Designing a minibinder against a bacterial lipocalin-like protein

The site on this lipocalin-like domain-containing protein posed a mixed chemical problem. Its strands presented aromatic and aliphatic side chains, while the surrounding loops carried charges and exposed backbone groups. A binder had to cover the oily surface without burying polar groups unpaired.

Target sequence: MTHVDLIPTAFTPTGGYGEAGEAKSARSMPAPILDGCTTPLGDGVPDLRGTWRVVDVRSNGEPLKSEDPIWSHVERIEQAGNRAIVTGGGVIHDFRSCDGTLENGVHDVMAADYTTQITVAASYEDGVLVLRPEGADGFEVKRWIEGDELVWDFSSIFVARLQRVEA

Starting binder, 89 residues: FKEALSEAFRPDVRFIYHELGVYFPEELKELMMAFINREIDAEEFIRRADKLAEELKNDPGATLTVVIIEGIKEIYRRVRREVKARLAQ

Nothing was measured in a lab: the structures and the effect of each edit were computed. Every mutant was made from the best design so far and compared with it. Edited residues belong to the binder, and the residues they touch belong to the target.

Mutant 1. Glu19, in helix 1, lay against the target's Phe154 and was changed to Asn. The prediction was essentially unchanged, and the edit was not kept. Asn reached the same ring, suggesting that this contact did not need a negative charge.

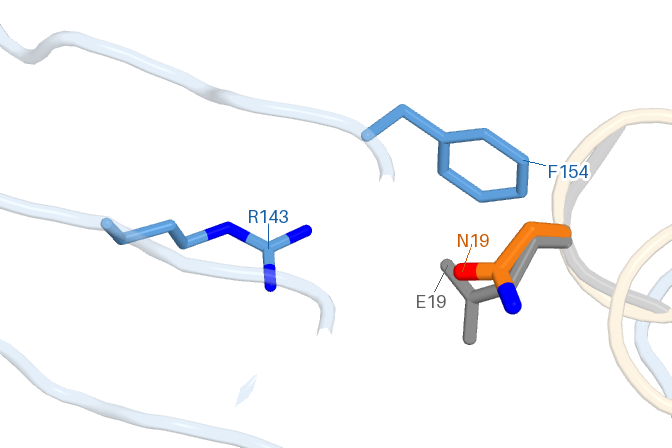
Glu19 to Asn near the target's Arg143 and Phe154, with the old side chain gray, the new one orange and target residues blue. Each close-up shows one of several predicted models, with close polar atoms joined by dashes; the text counts only contacts that most of the models share.

Mutant 2. The edits were Asp12 to Tyr in helix 1, where Asp touched Ala136 and Phe139, and Arg77 to Glu in helix 4, where Arg had no steady partner. The pair came out ahead in the prediction and became the best design so far. Tyr kept both contacts, added Asp137 and hydrogen bonded to its backbone, while the binder's His18 stopped packing against Ala111. A ring plausibly suited Phe139 better than a carboxylate did. Glu77 stayed clear of the target, but its contribution was not isolated.

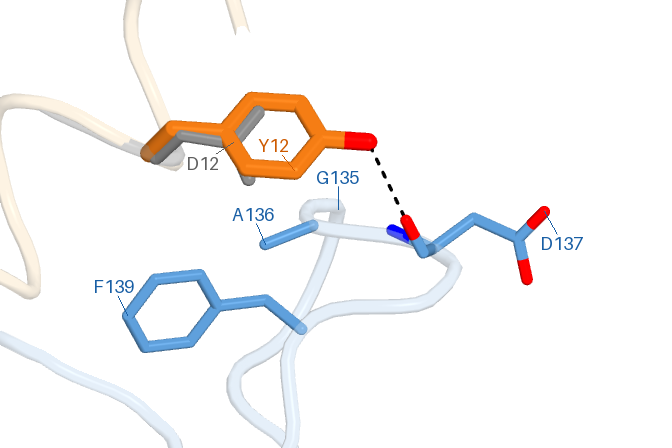
Asp12 to Tyr beside the target's Gly135, Ala136, Asp137 and Phe139.

Mutant 3. Tyr17 to Leu altered a helix 1 residue resting on Met110 and Ala112. This gave a predicted gain and was carried forward with the previous pair. Leu touched the same partners, and the target's Ile118 gained contact with the binder's Arg14 while losing it with Phe15. A compact aliphatic group may have fitted this loop better, though the contacts alone did not explain the gain.

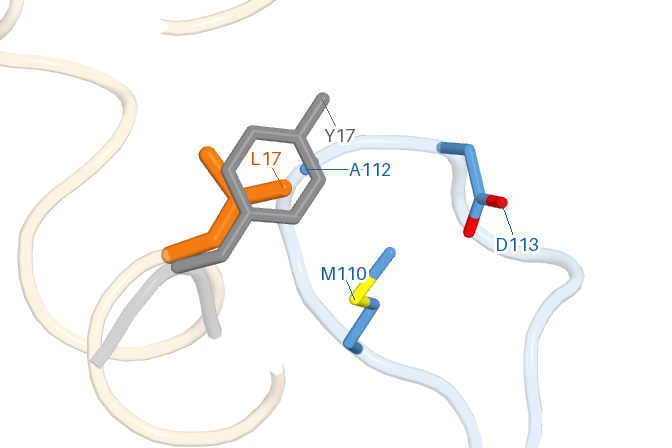
Tyr17 to Leu by the target's Met110, Ala112 and Asp113.

Mutant 4. Met33 to Tyr replaced a helix 2 contact with Met110, and Gly61 to Tyr enlarged a loop residue that only grazed Glu67, Asp68 and Pro69. The mutant came out level and was set aside. Tyr33 traded Met110 for packing and a hydrogen bond with Asp113, and Tyr61 leaned on Glu67. The new contacts may merely have offset what was given up.

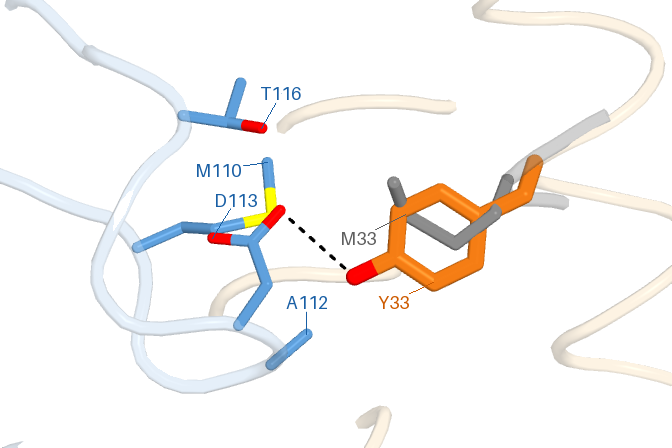
Met33 to Tyr near the target's Met110, Ala112, Asp113 and Thr116.

Mutant 5. Tyr12 to Phe removed the hydroxyl from the residue bonded to the Asp137 backbone. It came with Thr63 to Gln in helix 4, where Thr touched the target's Leu64 and Lys65 and hydrogen bonded to Lys65 and Asp68. The prediction hardly moved, and neither edit was retained. Phe kept the packing without the bond, hinting that the ring mattered more than the hydroxyl. Gln gave up the side-chain bond to Asp68 but preserved the rest.

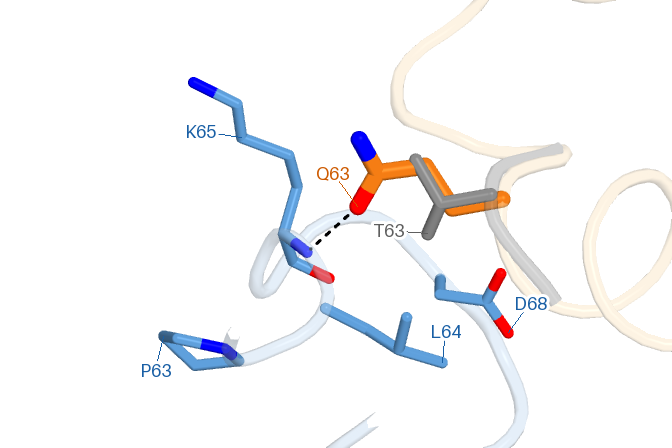
Thr63 to Gln beside the target's Pro63, Leu64, Lys65 and Asp68.

Mutant 6. Leu20, on Trp152, Phe154 and Phe158, became Met, while Val67, on Ser59 and Ile157, became Ala. There was no clear predicted change, so the best design so far stood. Met reached the same aromatic cluster, as a flexible hydrophobic chain might. Ala only brushed its partners, suggesting that Val67 was dispensable in this pairing.

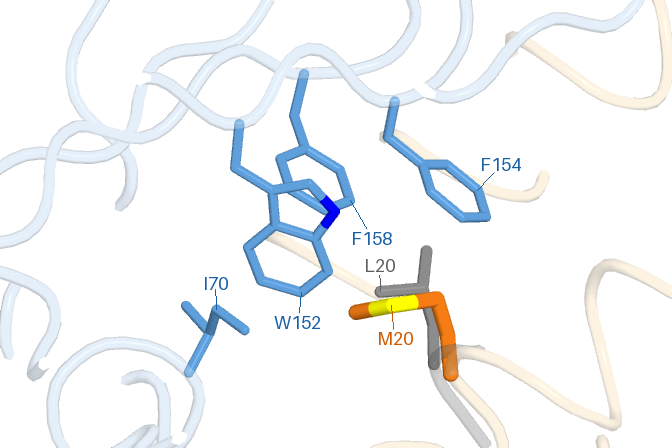
Leu20 to Met among the target's Ile70, Trp152, Phe154 and Phe158.

Mutant 7. Glu19 to Trp enlarged the residue on Phe154. Leu64 to His changed a helix 4 residue nestled against the target's Leu64, Ile70 and Phe158. A large predicted loss followed, and both were dropped. Trp added Leu131 and Val141, whereas His left its hydrophobic partners for Pro69 and Asp68, forming an extra hydrogen bond with the latter. The binder's Thr63 and Val67 also lost packing. Either vacating the oily patch or crowding by Trp could have been responsible.

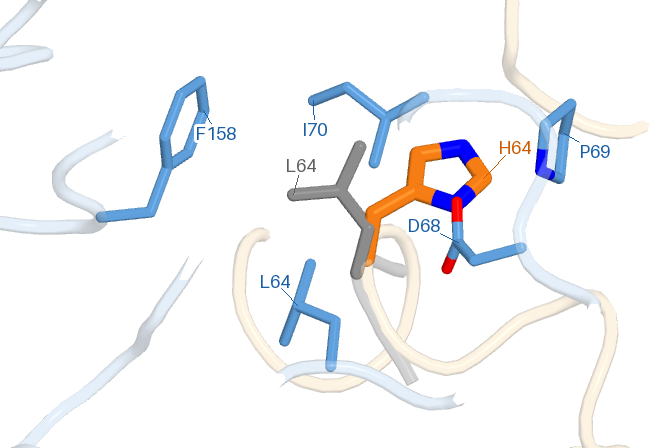
Binder Leu64 to His near the target's Leu64, Asp68, Pro69, Ile70 and Phe158.

Mutant 8. Arg14 to Trp replaced a helix 1 residue lying on Thr116 and Ile118, and Pro60 to His a loop residue against Lys65 and Glu67. This mutant came out behind in the prediction and was discarded. Trp exchanged Ile118 for Met110, and His swapped its packing for a backbone hydrogen bond to Lys65. Losing proline's rigidity or arginine's reach may have hurt, but the two could not be separated.

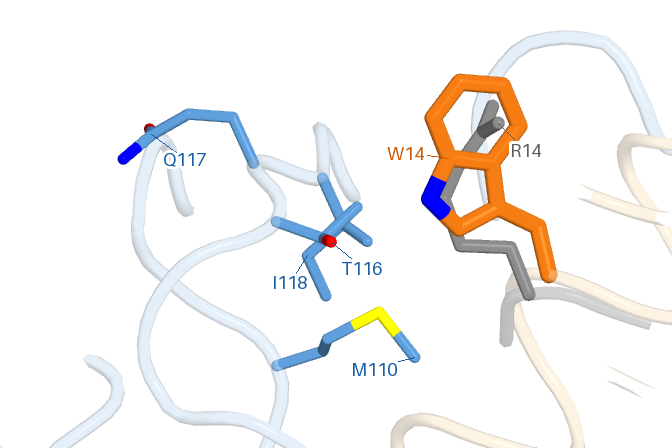
Arg14 to Trp by the target's Met110, Thr116, Gln117 and Ile118.

Mutant 9. In helix 4, Arg78 hydrogen bonded to the Asp137 backbone and was edited to Leu. The result was a predicted tie, and Arg stayed. Leu made no lasting contact, so the bond probably added little, as is common where water competes for polar groups.

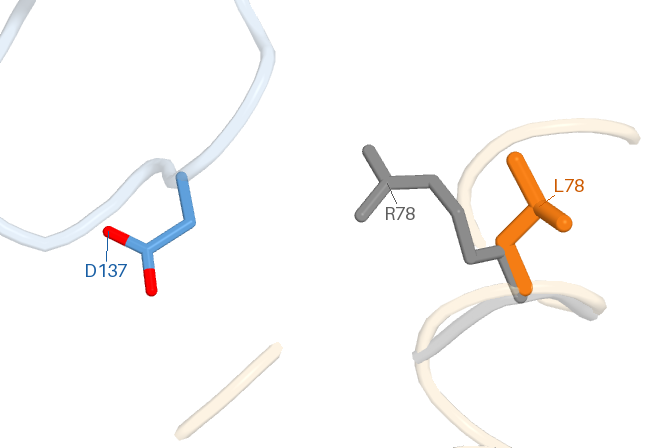
Arg78 to Leu near the target's Asp137.

Mutant 10. Leu64 to Gln put an amide where the binder met the target's Leu64, Ile70 and Phe158. It produced a predicted loss and was not kept. Gln held its backbone bond to Asp68 but no longer reached Phe158, and the binder's Thr63 slipped off the target's Leu64. This patch seemed to need a nonpolar partner, which also fitted the His result.

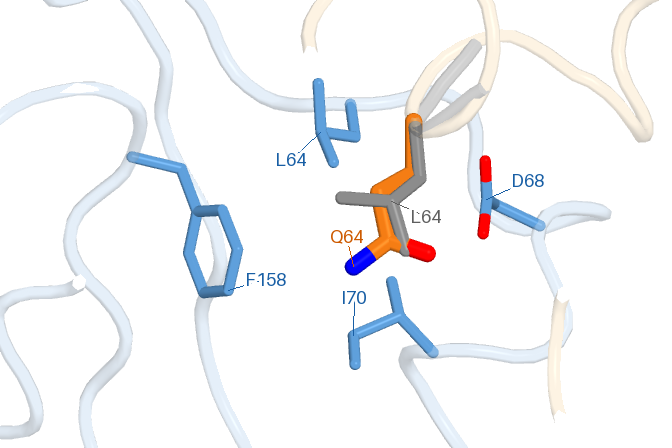
Binder Leu64 to Gln among the target's Leu64, Asp68, Ile70 and Phe158.

Mutant 11. His18 to Ser shortened a helix 1 residue that touched Val91, His93, Met110 and Ile118 and hydrogen bonded to the Ala111 backbone. The prediction stayed about the same, so His remained. Ser retained only Met110 and Ile118. Elsewhere in the binder, Arg78 lost its bond and Val22 gained contact with Ala111, perhaps compensating. His18 was apparently less important than its contacts implied.

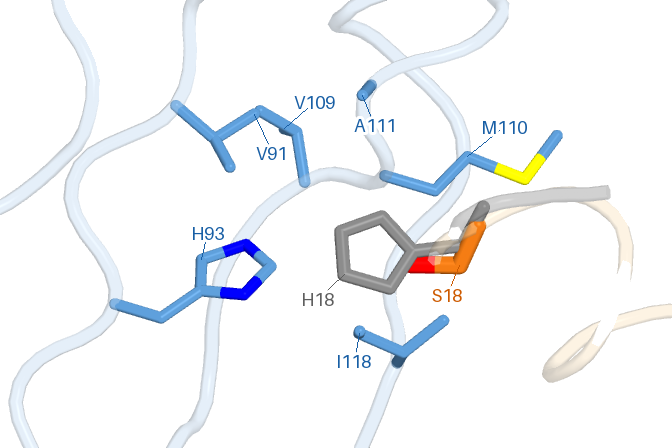
His18 to Ser near the target's Val91, His93, Val109, Met110, Ala111 and Ile118.

Mutant 12. Glu19 to Gln neutralized the residue on Phe154, and Thr63 to Leu removed a hydroxyl beside the target's Leu64, Lys65 and Asp68. Together they fell behind in the prediction and were dropped. Gln19 still touched Phe154, while Leu63 kept only Lys65 packing and its own backbone bond to Asp68. Since Asn19 and Gln63 had been tolerated, lost polarity at position 63 was the likelier cause, though it was not isolated.

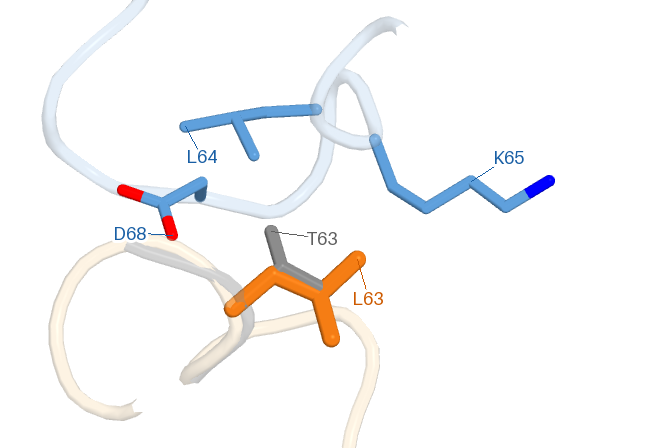
Thr63 to Leu beside the target's Leu64, Lys65 and Asp68.

Mutant 13. Leu64 to Phe brought a ring to the patch formed by the target's Leu64, Ile70 and Phe158. Neither a gain nor a loss was predicted, and Leu was retained. Phe preserved those contacts and added packing on Asp68. The binder's Phe15 gained Phe154 as Ile68 lost it, and Thr63 lost the target's Leu64. Hydrophobic character appeared to matter more here than exact shape.

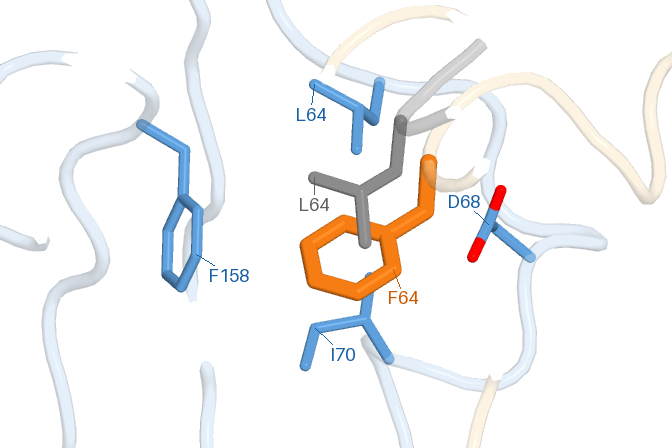
Binder Leu64 to Phe among the target's Leu64, Asp68, Ile70 and Phe158.

Mutant 14. Ile16, in helix 1, sat against Phe139 and Phe154 and was changed to Tyr. The mutant came out far behind in the prediction and was rejected. Tyr added Ile157, and the binder gained a salt bridge from Glu19 to Arg143 and a backbone bond from His18 to Ala111. However, its Tyr12 lost packing on Asp137 and its Ile68 lost Phe158. The larger ring probably disturbed a close fit that the new bonds could not make up for.

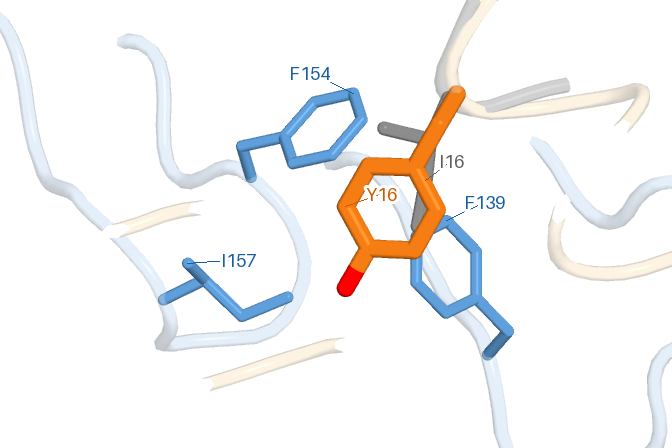
Ile16 to Tyr among the target's Phe139, Phe154 and Ile157.

Mutant 15. Pro11 to Asn changed the helix 1 contact with Gly135, and Leu20 to Ile reshaped the residue on Trp152, Phe154 and Phe158. The prediction showed a loss, so neither was adopted. Both kept their partners, Asn added a bond to the Glu134 backbone, and the binder's Arg78 lost its bond. The contacts offered little explanation. Ile's branching near the backbone may have fitted less well than Leu or Met, or proline's rigidity may have been missed.

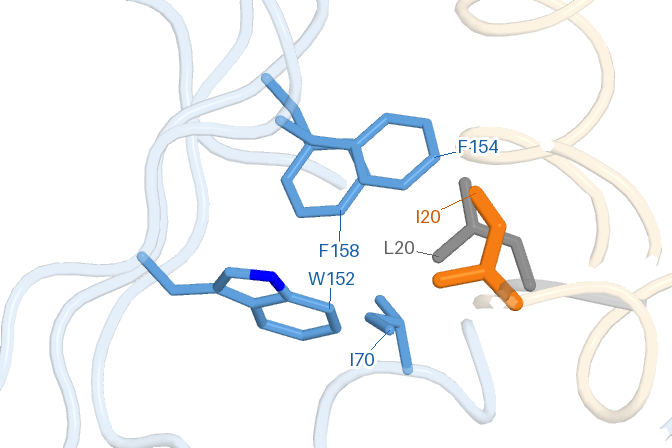
Leu20 to Ile among the target's Ile70, Trp152, Phe154 and Phe158.

Mutant 16. Pro11, on Gly135, became Arg, as did Phe15, which lay against Val120, Pro133, Phe139 and Val141. The predicted loss was large, and the pair was abandoned. Arg11 still touched Gly135, while Arg15 lost Val141. The binder's His18 gained a backbone bond to Ala111, and Arg78 lost its bond. Placing a charge in a hydrophobic pocket was the likely cost, although the proline edit may have contributed.

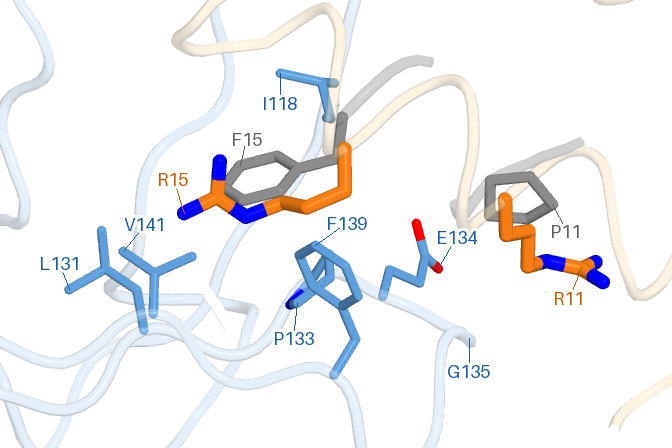
Phe15 to Arg and Pro11 to Arg near the target's Ile118, Leu131, Pro133, Glu134, Gly135, Phe139 and Val141.

Mutant 17. Arg14 to Leu replaced the residue on Thr116 and Ile118, and Ile16 to Leu the one on Phe139 and Phe154. These came out behind in the prediction and were not kept. Leu14 traded Thr116 for Met110, and Leu16 held both partners. The binder's Pro11 and Val22 gained Ala136 and Ala111 respectively, but Ile68 lost Phe154. Position 16 may have needed Ile's particular shape, or position 14 its Arg.

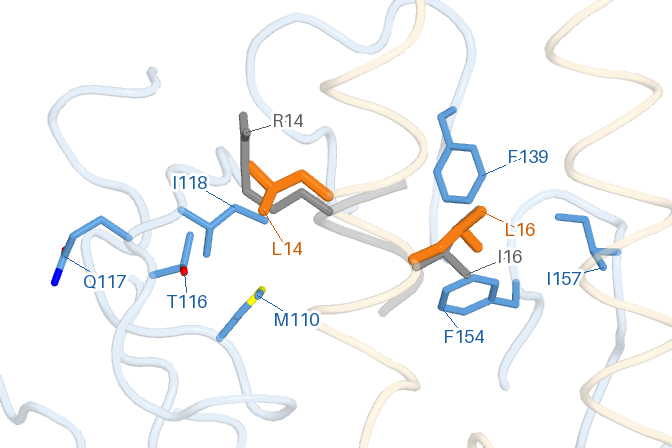
Arg14 to Leu and Ile16 to Leu near the target's Met110, Thr116, Gln117, Ile118, Phe139, Phe154 and Ile157.

The best design overall was mutant 3, carrying Asp12 to Tyr, Tyr17 to Leu and Arg77 to Glu. It came out ahead of the start, with a confidently predicted interface.

Final sequence: FKEALSEAFRPYVRFILHELGVYFPEELKELMMAFINREIDAEEFIRRADKLAEELKNDPGATLTVVIIEGIKEIYERVRREVKARLAQ

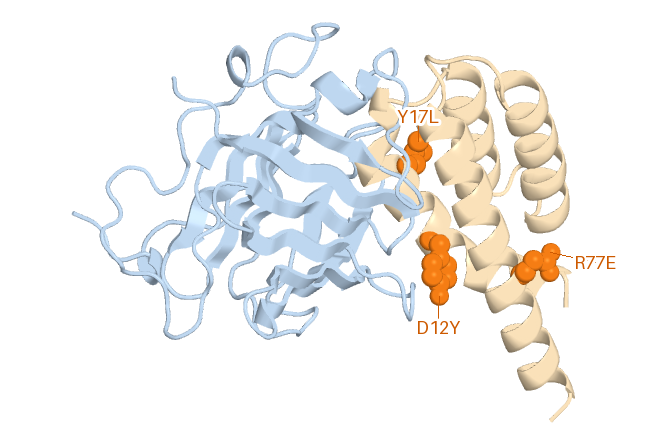
The final complex, with the target pale blue, the binder pale orange and side chains that differ from the start as orange spheres.

The predictions favored a well-fitted hydrophobic face on helices 1 and 4. On the binder, that meant Phe15 against the target's Val120, Pro133, Phe139 and Val141, Ile16 against Phe139 and Phe154, Leu or Met at 20 by Trp152, and Leu or Phe at 64 against Ile70 and Phe158. Beside the target's loops, they favored Leu over Tyr at 17 and, on evidence from paired edits, an aromatic ring at 12 and a polar residue at 63. Tyr23, Ile68 and Ile75 also lined the interface but were never varied, while His18 and Arg78 could each be replaced with little predicted effect.

The clearest things to avoid were Tyr at 16 and a polar side chain at 64. Arg at 15, Trp at 19, Ile at 20 and replacements for Pro11, Arg14 or Pro60 were also suspect, though each was tried only alongside another edit. Overall, the predictions favored preserving the nonpolar fit over adding hydrogen bonds or salt bridges at its expense.